# Substitutions in a minibinder against cyclic pyranopterin monophosphate synthase

Target, cyclic pyranopterin monophosphate synthase (Terrabacteria group): MEDRVHMVDISNKADTEREAVAKGWVRMQPSTLKLLRGGGLPKGDVLATAQVAGIMAAKKVPQLIPLCHPLLLADVKVEFALDEEGGDSVEIIARVRSLGKTGVEMEALTAVAISALTIYDMCKGVDAGMQIGGVRLVRKSGGKSGVVVLE

Starting minibinder, 71 residues: DEKRAEQDKIFIRYMEAVGDSNVPPQAKYALKRLEKQFKSSPPGSPKAETAYRLIVALVASHPEAARKAAQ

Modelled complex:
Amino acid sequence: MEDRVHMVDISNKADTEREAVAKGWVRMQPSTLKLLRGGGLPKGDVLATAQVAGIMAAKKVPQLIPLCHPLLLADVKVEFALDEEGGDSVEIIARVRSLGKTGVEMEALTAVAISALTIYDMCKGVDAGMQIGGVRLVRKSGGKSGVVVLE
Amino acid sequence: DEKRAEQDKIFIRYMEAVGDSNVPPQAKYALKRLEKQFKSSPPGSPKAETAYRLIVALVASHPEAARKAAQ
């Protein structure tokens, strides 16, 4: 067995405009969400910090996911949707675009995962029981399949 | 004090390097919020250290910004 692990060969593919959208959530006590919304966490602005962390992580994917191709990302955005007052969840939405030969699904998924871990880390002093879940691709475009919607 | 003054100089230099680079716009906007957090928080506090560490990490992760910050 000569080839147990190898990167996908993309040497003859044309560059296309690629986009991927991923989502995930962090579930927490409603009191923790209230502190997060109001900026009351000891380490500061949780959401701004998670945005930066997620964006950096998207650019480090080849260092984290061994067989992913290195990509120049045209844009990375991380946004949050907080439940209404009394709720218990923060939804994380990452959108990644590039011009290249392969998709950016792993970049979007990684941005969500690291943003979620950053929220967890900054809030864990006030909420030890938070859960991260639902990390998933919800849309991609620019490959042979065109636009694919997965939610 | 002297630690805070040194961090202020580094923060200013790094904000300029980020502004002249290909750092994604949302990260630039987030950094402006973190800069306010840094300046409004006591030296050495968790809020100040978090903001400082993040701008340093962001510059280090963007080669263009890192090169400009080193000039």

The target site centred on a helical surface bearing Ala48, Val52, Ile55, Met56 and Lys59, flanked by a loop (Pro42 to Asp45) and a strand (Asp75 to Glu79). The binder faced it mainly with helices 2 and 3. All structures and binding outcomes here were computed, not measured. Each variant carried substitutions in the binder and was compared with the baseline, the best design up to that point.

## Leu54 to Val and His62 to Asp

Much tighter binding was computed for Leu54 to Val combined with His62 to Asp. On helix 3, Leu54 had rested against target Thr49, whereas valine met Val52, a plausibly better hydrophobic match. In the following loop, His62 had packed against and hydrogen-bonded to target Lys59. Aspartate offered a complementary charge but only grazed that lysine in this model, and binder Pro24 lost contact with it. Neither substitution could be credited alone; both were carried forward.

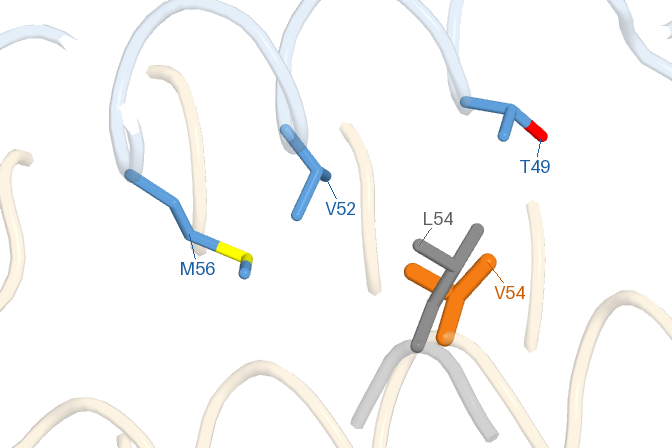
Leu54 to Val, with the old side chain in gray, the new one in orange, and target Thr49, Val52 and Met56 in blue. In every panel, a dashed line is a polar contact in that particular model; the text counts only contacts that most of the models share.

## Gln26 to Ser

Gln26 to Ser was expected to fall behind the baseline. Near the start of helix 2, glutamine had touched target Gln51, Ile55, Lys77 and Val78 and hydrogen-bonded to the Val78 backbone. Serine bonded to the Val76 backbone instead and packed only against Lys77, while binder Ala27 left target Ile55. Serine was probably too short to span the target's helix and strand.

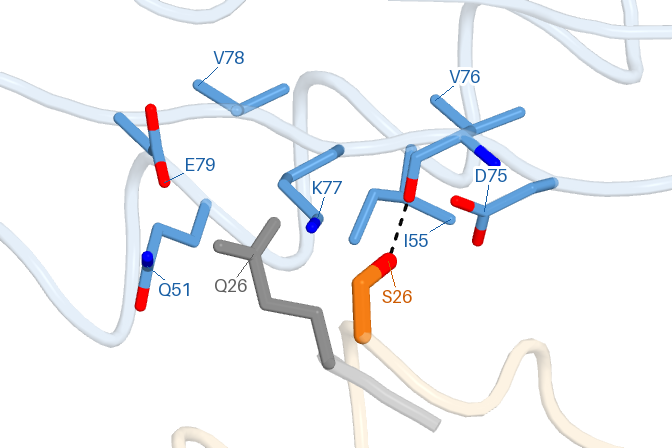
Gln26 to Ser beside target Gln51, Ile55, Val76, Lys77 and Val78.

## Glu16 to Lys

The Glu16 to Lys variant was predicted to bind more strongly than the baseline. Neither residue at this helix 1 position made a lasting target contact, so contacts did not explain the gain, although a charge reversal can act at a distance. Lys16 was retained.

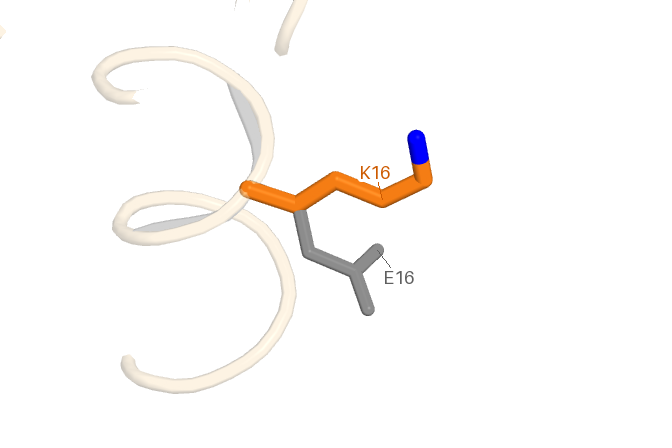
Glu16 to Lys, with no target residue near enough to be drawn.

## Lys47 to Asp

Lys47 to Asp appeared to hurt modelled binding severely. The helix 3 lysine had lain along target Lys43 and Gly44, and the variant could not be placed reliably on the target. A short, acidic side chain may have been unable to replace lysine's long aliphatic stem against this loop.

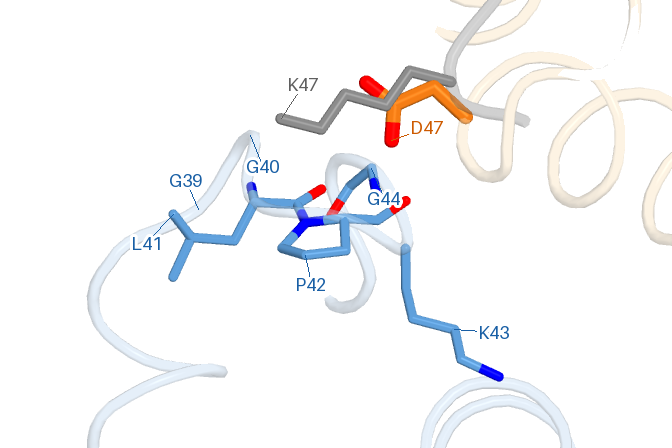
Lys47 to Asp near the target loop from Gly39 to Gly44.

## Leu34 to His

Leu34 to His was predicted to impair binding greatly. Leucine on helix 2 had covered target Ala48, and no dependable binding arrangement emerged with histidine. A polar ring was presumably a poor partner for the alanine methyl group.

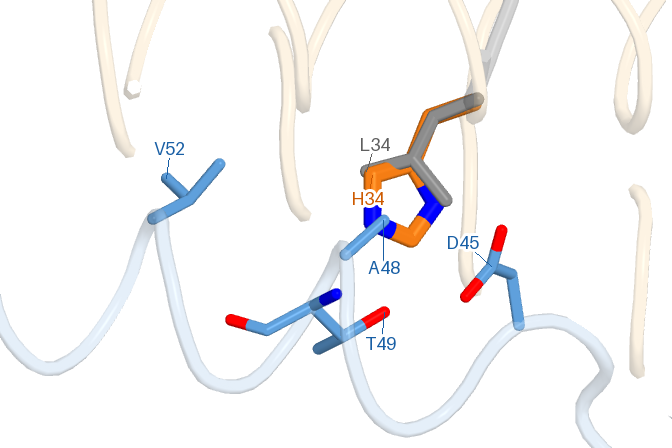
Leu34 to His, overlaid on the baseline pose, with target Asp45, Ala48, Thr49 and Val52.

## Gln37 to Leu

The calculation for Gln37 to Leu gave much weaker binding. This helix 2 glutamine had hydrogen-bonded to the backbone of target Lys43 and Asp45. Leucine kept the contact with Gly44 but could form neither bond, and binder Pro46 and Lys47 lost their hold on target Lys43. A new contact between binder Ser61 and target Lys60 apparently did not make up for the loosened loop.

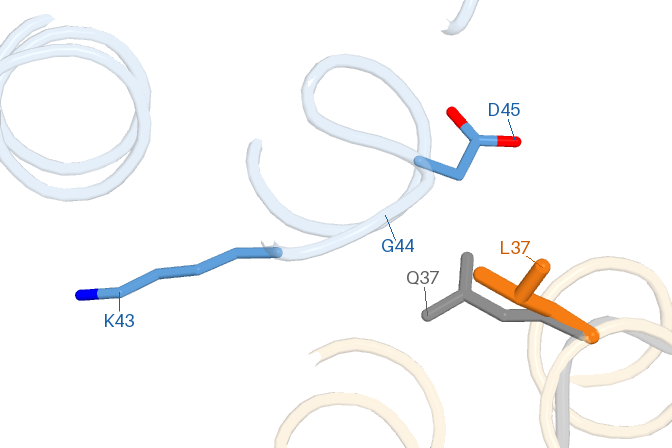
Gln37 to Leu with target Lys43, Gly44 and Asp45.

## Pro25 to Arg and Leu31 to Phe

Pro25 to Arg with Leu31 to Phe, both on helix 2, was expected to trail the baseline by a wide margin. Proline had brushed target Asp75, whereas arginine found no stable partner; phenylalanine, like leucine, met target Val52. Binder Val23 and Asp62 gained contact with target Met56, and binder Val54 with target Thr49, but packing was lost at target Val78, Ala48 and Lys43. The interface seemed to have shifted, though the two substitutions' effects could not be separated.

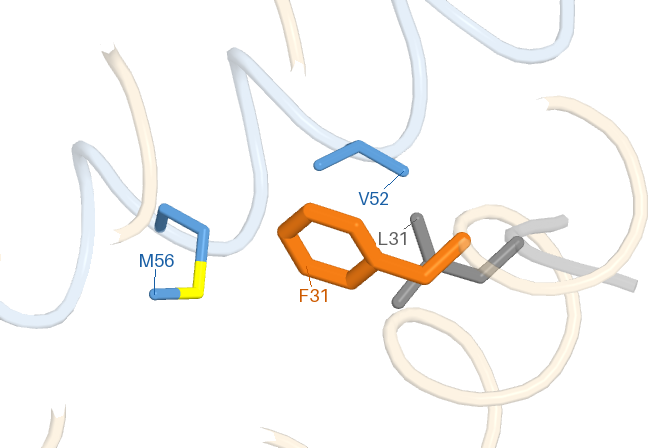
Leu31 to Phe beside target Val52 and Met56.

## Gln26 to Ile

The Gln26 to Ile variant was modelled as binding far less strongly than the baseline. Isoleucine touched target Gln51, Lys77 and Glu79 but gave up Ile55 and Val78, including the backbone hydrogen bond. A salt bridge between binder Asp62 and target Lys59, present in this baseline, also disappeared. Nonpolar packing seemed unable to replace the amide.

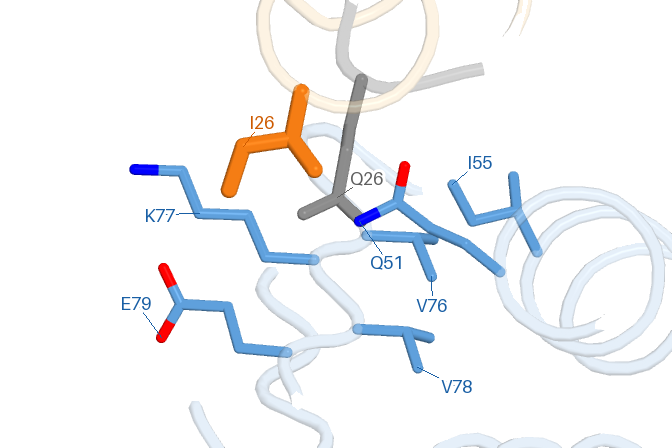
Gln26 to Ile with target Gln51, Ile55 and Val76 through Glu79.

## Arg33 to Leu

Arg33 to Leu seemed to weaken computed binding. Arginine on helix 2 had formed a salt bridge with target Asp45, while leucine leaned on Ala48 instead. The charge pair was probably worth more than the added hydrophobic contact.

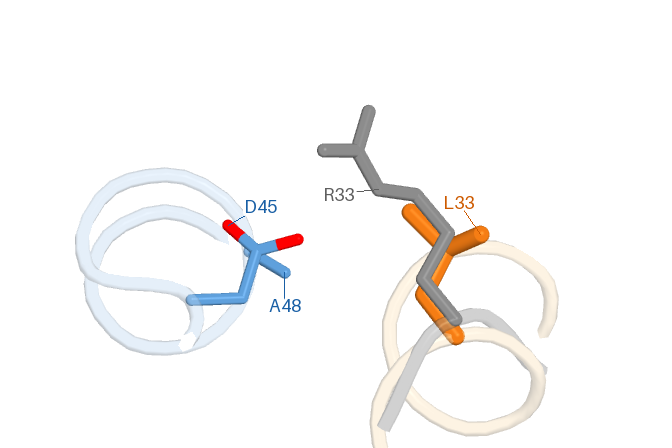
Arg33 to Leu near target Asp45 and Ala48.

## Gln26 to Ser in the Lys16 background

Gln26 to Ser, now with Lys16 present, was predicted to impair binding sharply. Serine again traded the backbone bond to target Val78 for one to Val76 and lost most of glutamine's packing. Binder Ala27 left target Ile55, and binder Pro46 and Lys47 left target Lys43, although binder Thr50 gained a bond to its backbone. A hydrogen bond to the strand thus appeared insufficient without glutamine's reach.

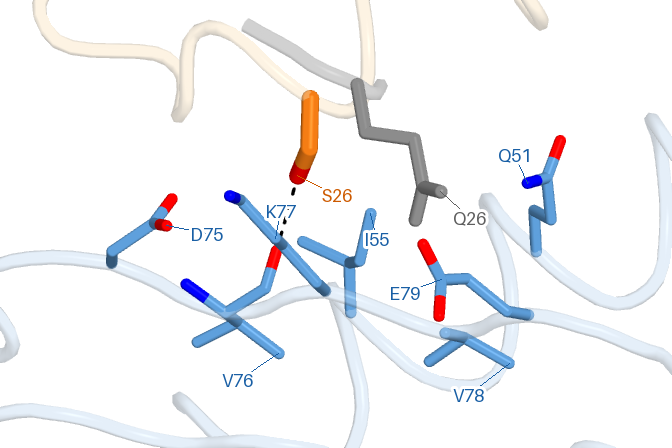
Gln26 to Ser with target Gln51, Ile55 and Asp75 through Glu79.

## Leu34 to Gln

Far weaker binding was computed for Leu34 to Gln. Glutamine exchanged packing against target Ala48 for a hydrogen bond to Thr49. Among other rearrangements, binder Leu31 left target Val52, and binder Gln37 lost its bond to target Lys43. Together with the histidine variant, this suggested that position 34 needed a nonpolar side chain.

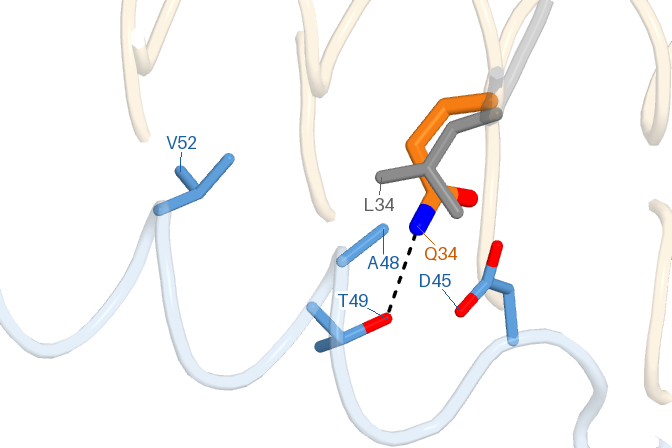
Leu34 to Gln beside target Asp45, Ala48, Thr49 and Val52.

## Leu58 to Phe

Leu58 to Phe was expected to come out ahead of the baseline. Both side chains reached from helix 3 to target Val52 and Met56. With the partners unchanged, the larger aromatic ring may simply have covered this hydrophobic patch more fully. Phe58 joined the baseline.

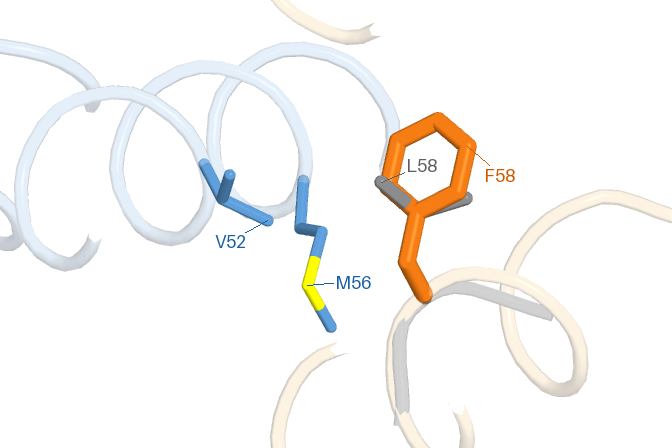
Leu58 to Phe with target Val52 and Met56.

## Val54 to Lys

The Val54 to Lys variant was predicted to bind much less strongly than the baseline. Valine had sat against target Val52, and lysine yielded no reliable model of the complex. Burying a long, charged side chain there was probably costly.

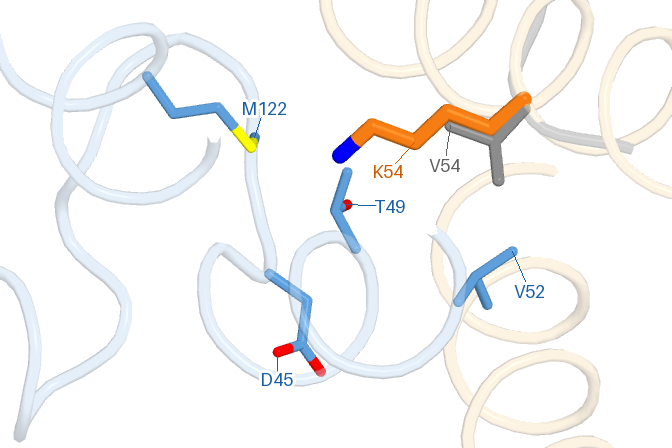
Val54 to Lys, overlaid on the baseline pose, with target Asp45, Thr49, Val52 and Met122.

## Ala27 to Glu

Ala27 to Glu appeared to reduce modelled binding. Glutamate on helix 2 kept alanine's contact with target Ile55 and added a salt bridge to Lys59. However, binder Pro24, Gln26 and Leu31 lost their packing against target Ile55, Val78 and Val52, respectively. The larger side chain may have disturbed the close fit of its neighbours.

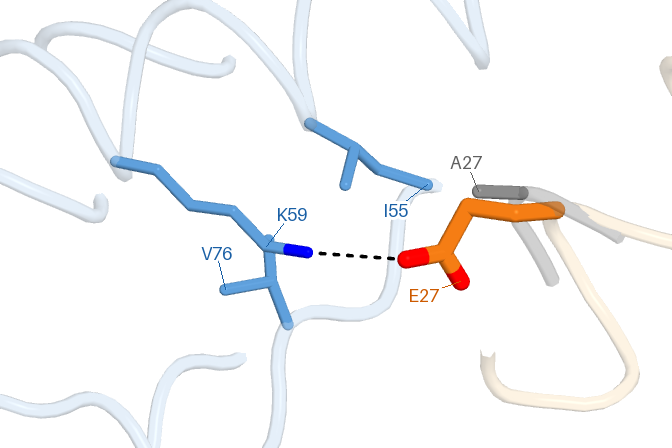
Ala27 to Glu near target Ile55, Lys59 and Val76.

## Val54 to Arg

Val54 to Arg was predicted to impair binding severely. Where valine had contacted target Val52, arginine left the binder without a credible placement. As with lysine, charge and length were the likely obstacles.

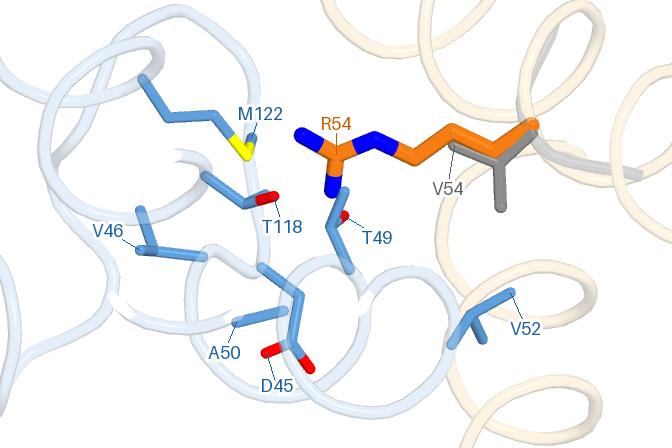
Val54 to Arg, overlaid on the baseline pose, with target residues including Asp45, Thr49, Val52 and Met122.

## Gln26 to Phe and Ser61 to Leu

The calculation for Gln26 to Phe with Ser61 to Leu gave much weaker binding. Phenylalanine still touched target Gln51, Lys77 and Val78 but lacked the Ile55 contact and the backbone bond. At the end of helix 3, Ser61 had only skimmed target Met56 and Lys60, whereas leucine engaged both, along with Lys59. Binder Pro24 and Ala30 parted from target Ile55 and Ala48, respectively. The other position 26 variants pointed to the loss of glutamine as a likely cause, but Leu61 was never assessed alone. Neither substitution was kept.

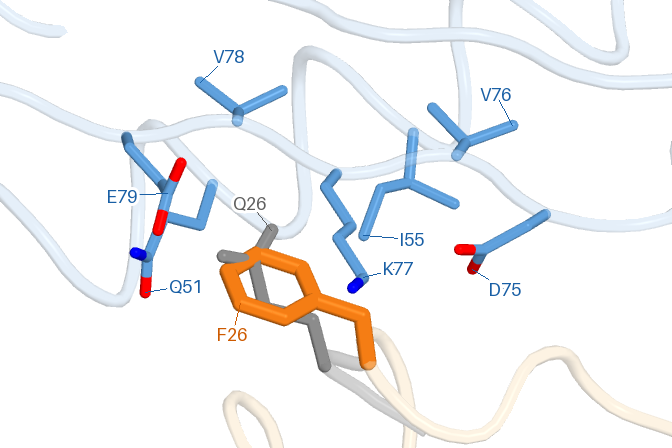
Gln26 to Phe beside target Gln51, Ile55, Lys77 and Val78.

## Final design

The best design carried Leu54 to Val, His62 to Asp, Glu16 to Lys and Leu58 to Phe. It was predicted to bind far better than the starting design, and its interface was modelled with confidence.

Final sequence: DEKRAEQDKIFIRYMKAVGDSNVPPQAKYALKRLEKQFKSSPPGSPKAETAYRVIVAFVASDPEAARKAAQ

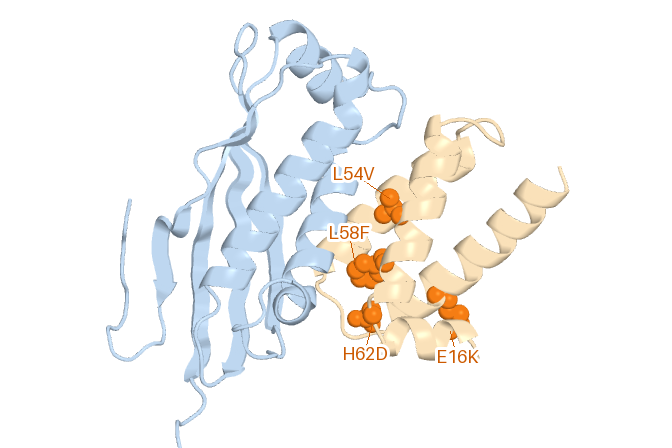
The final complex, with the target in pale blue, the binder in pale orange and the substituted side chains as orange spheres.

## What the predictions favored

Against the target's helical surface, the predictions favored nonpolar binder residues: Leu34 and Ala30 at target Ala48, Leu31 and a compact Val54 at target Val52, an aromatic Phe58 across target Val52 and Met56, and Pro24 and a small Ala27 at target Ile55.

At the edges they favored long, polar side chains. Binder Gln26 bonded to the target backbone at Val78, and binder Gln37 did so at Lys43 and Asp45. Binder Arg33 paired with target Asp45, and binder Lys47 lay along the same loop. Binder Asp62 formed a salt bridge with target Lys59, though its own contribution was not isolated, and binder Lys16 was preferred without any persistent contact.

The changes to avoid, according to the predictions, were polar residues at binder position 34, long basic residues at 54, acidic residues at 27 or 47, a shortened side chain at 26, and hydrophobic replacements at 26, 33 or 37. A new hydrogen bond or salt bridge did not improve predicted binding when it came at the expense of the surrounding packing.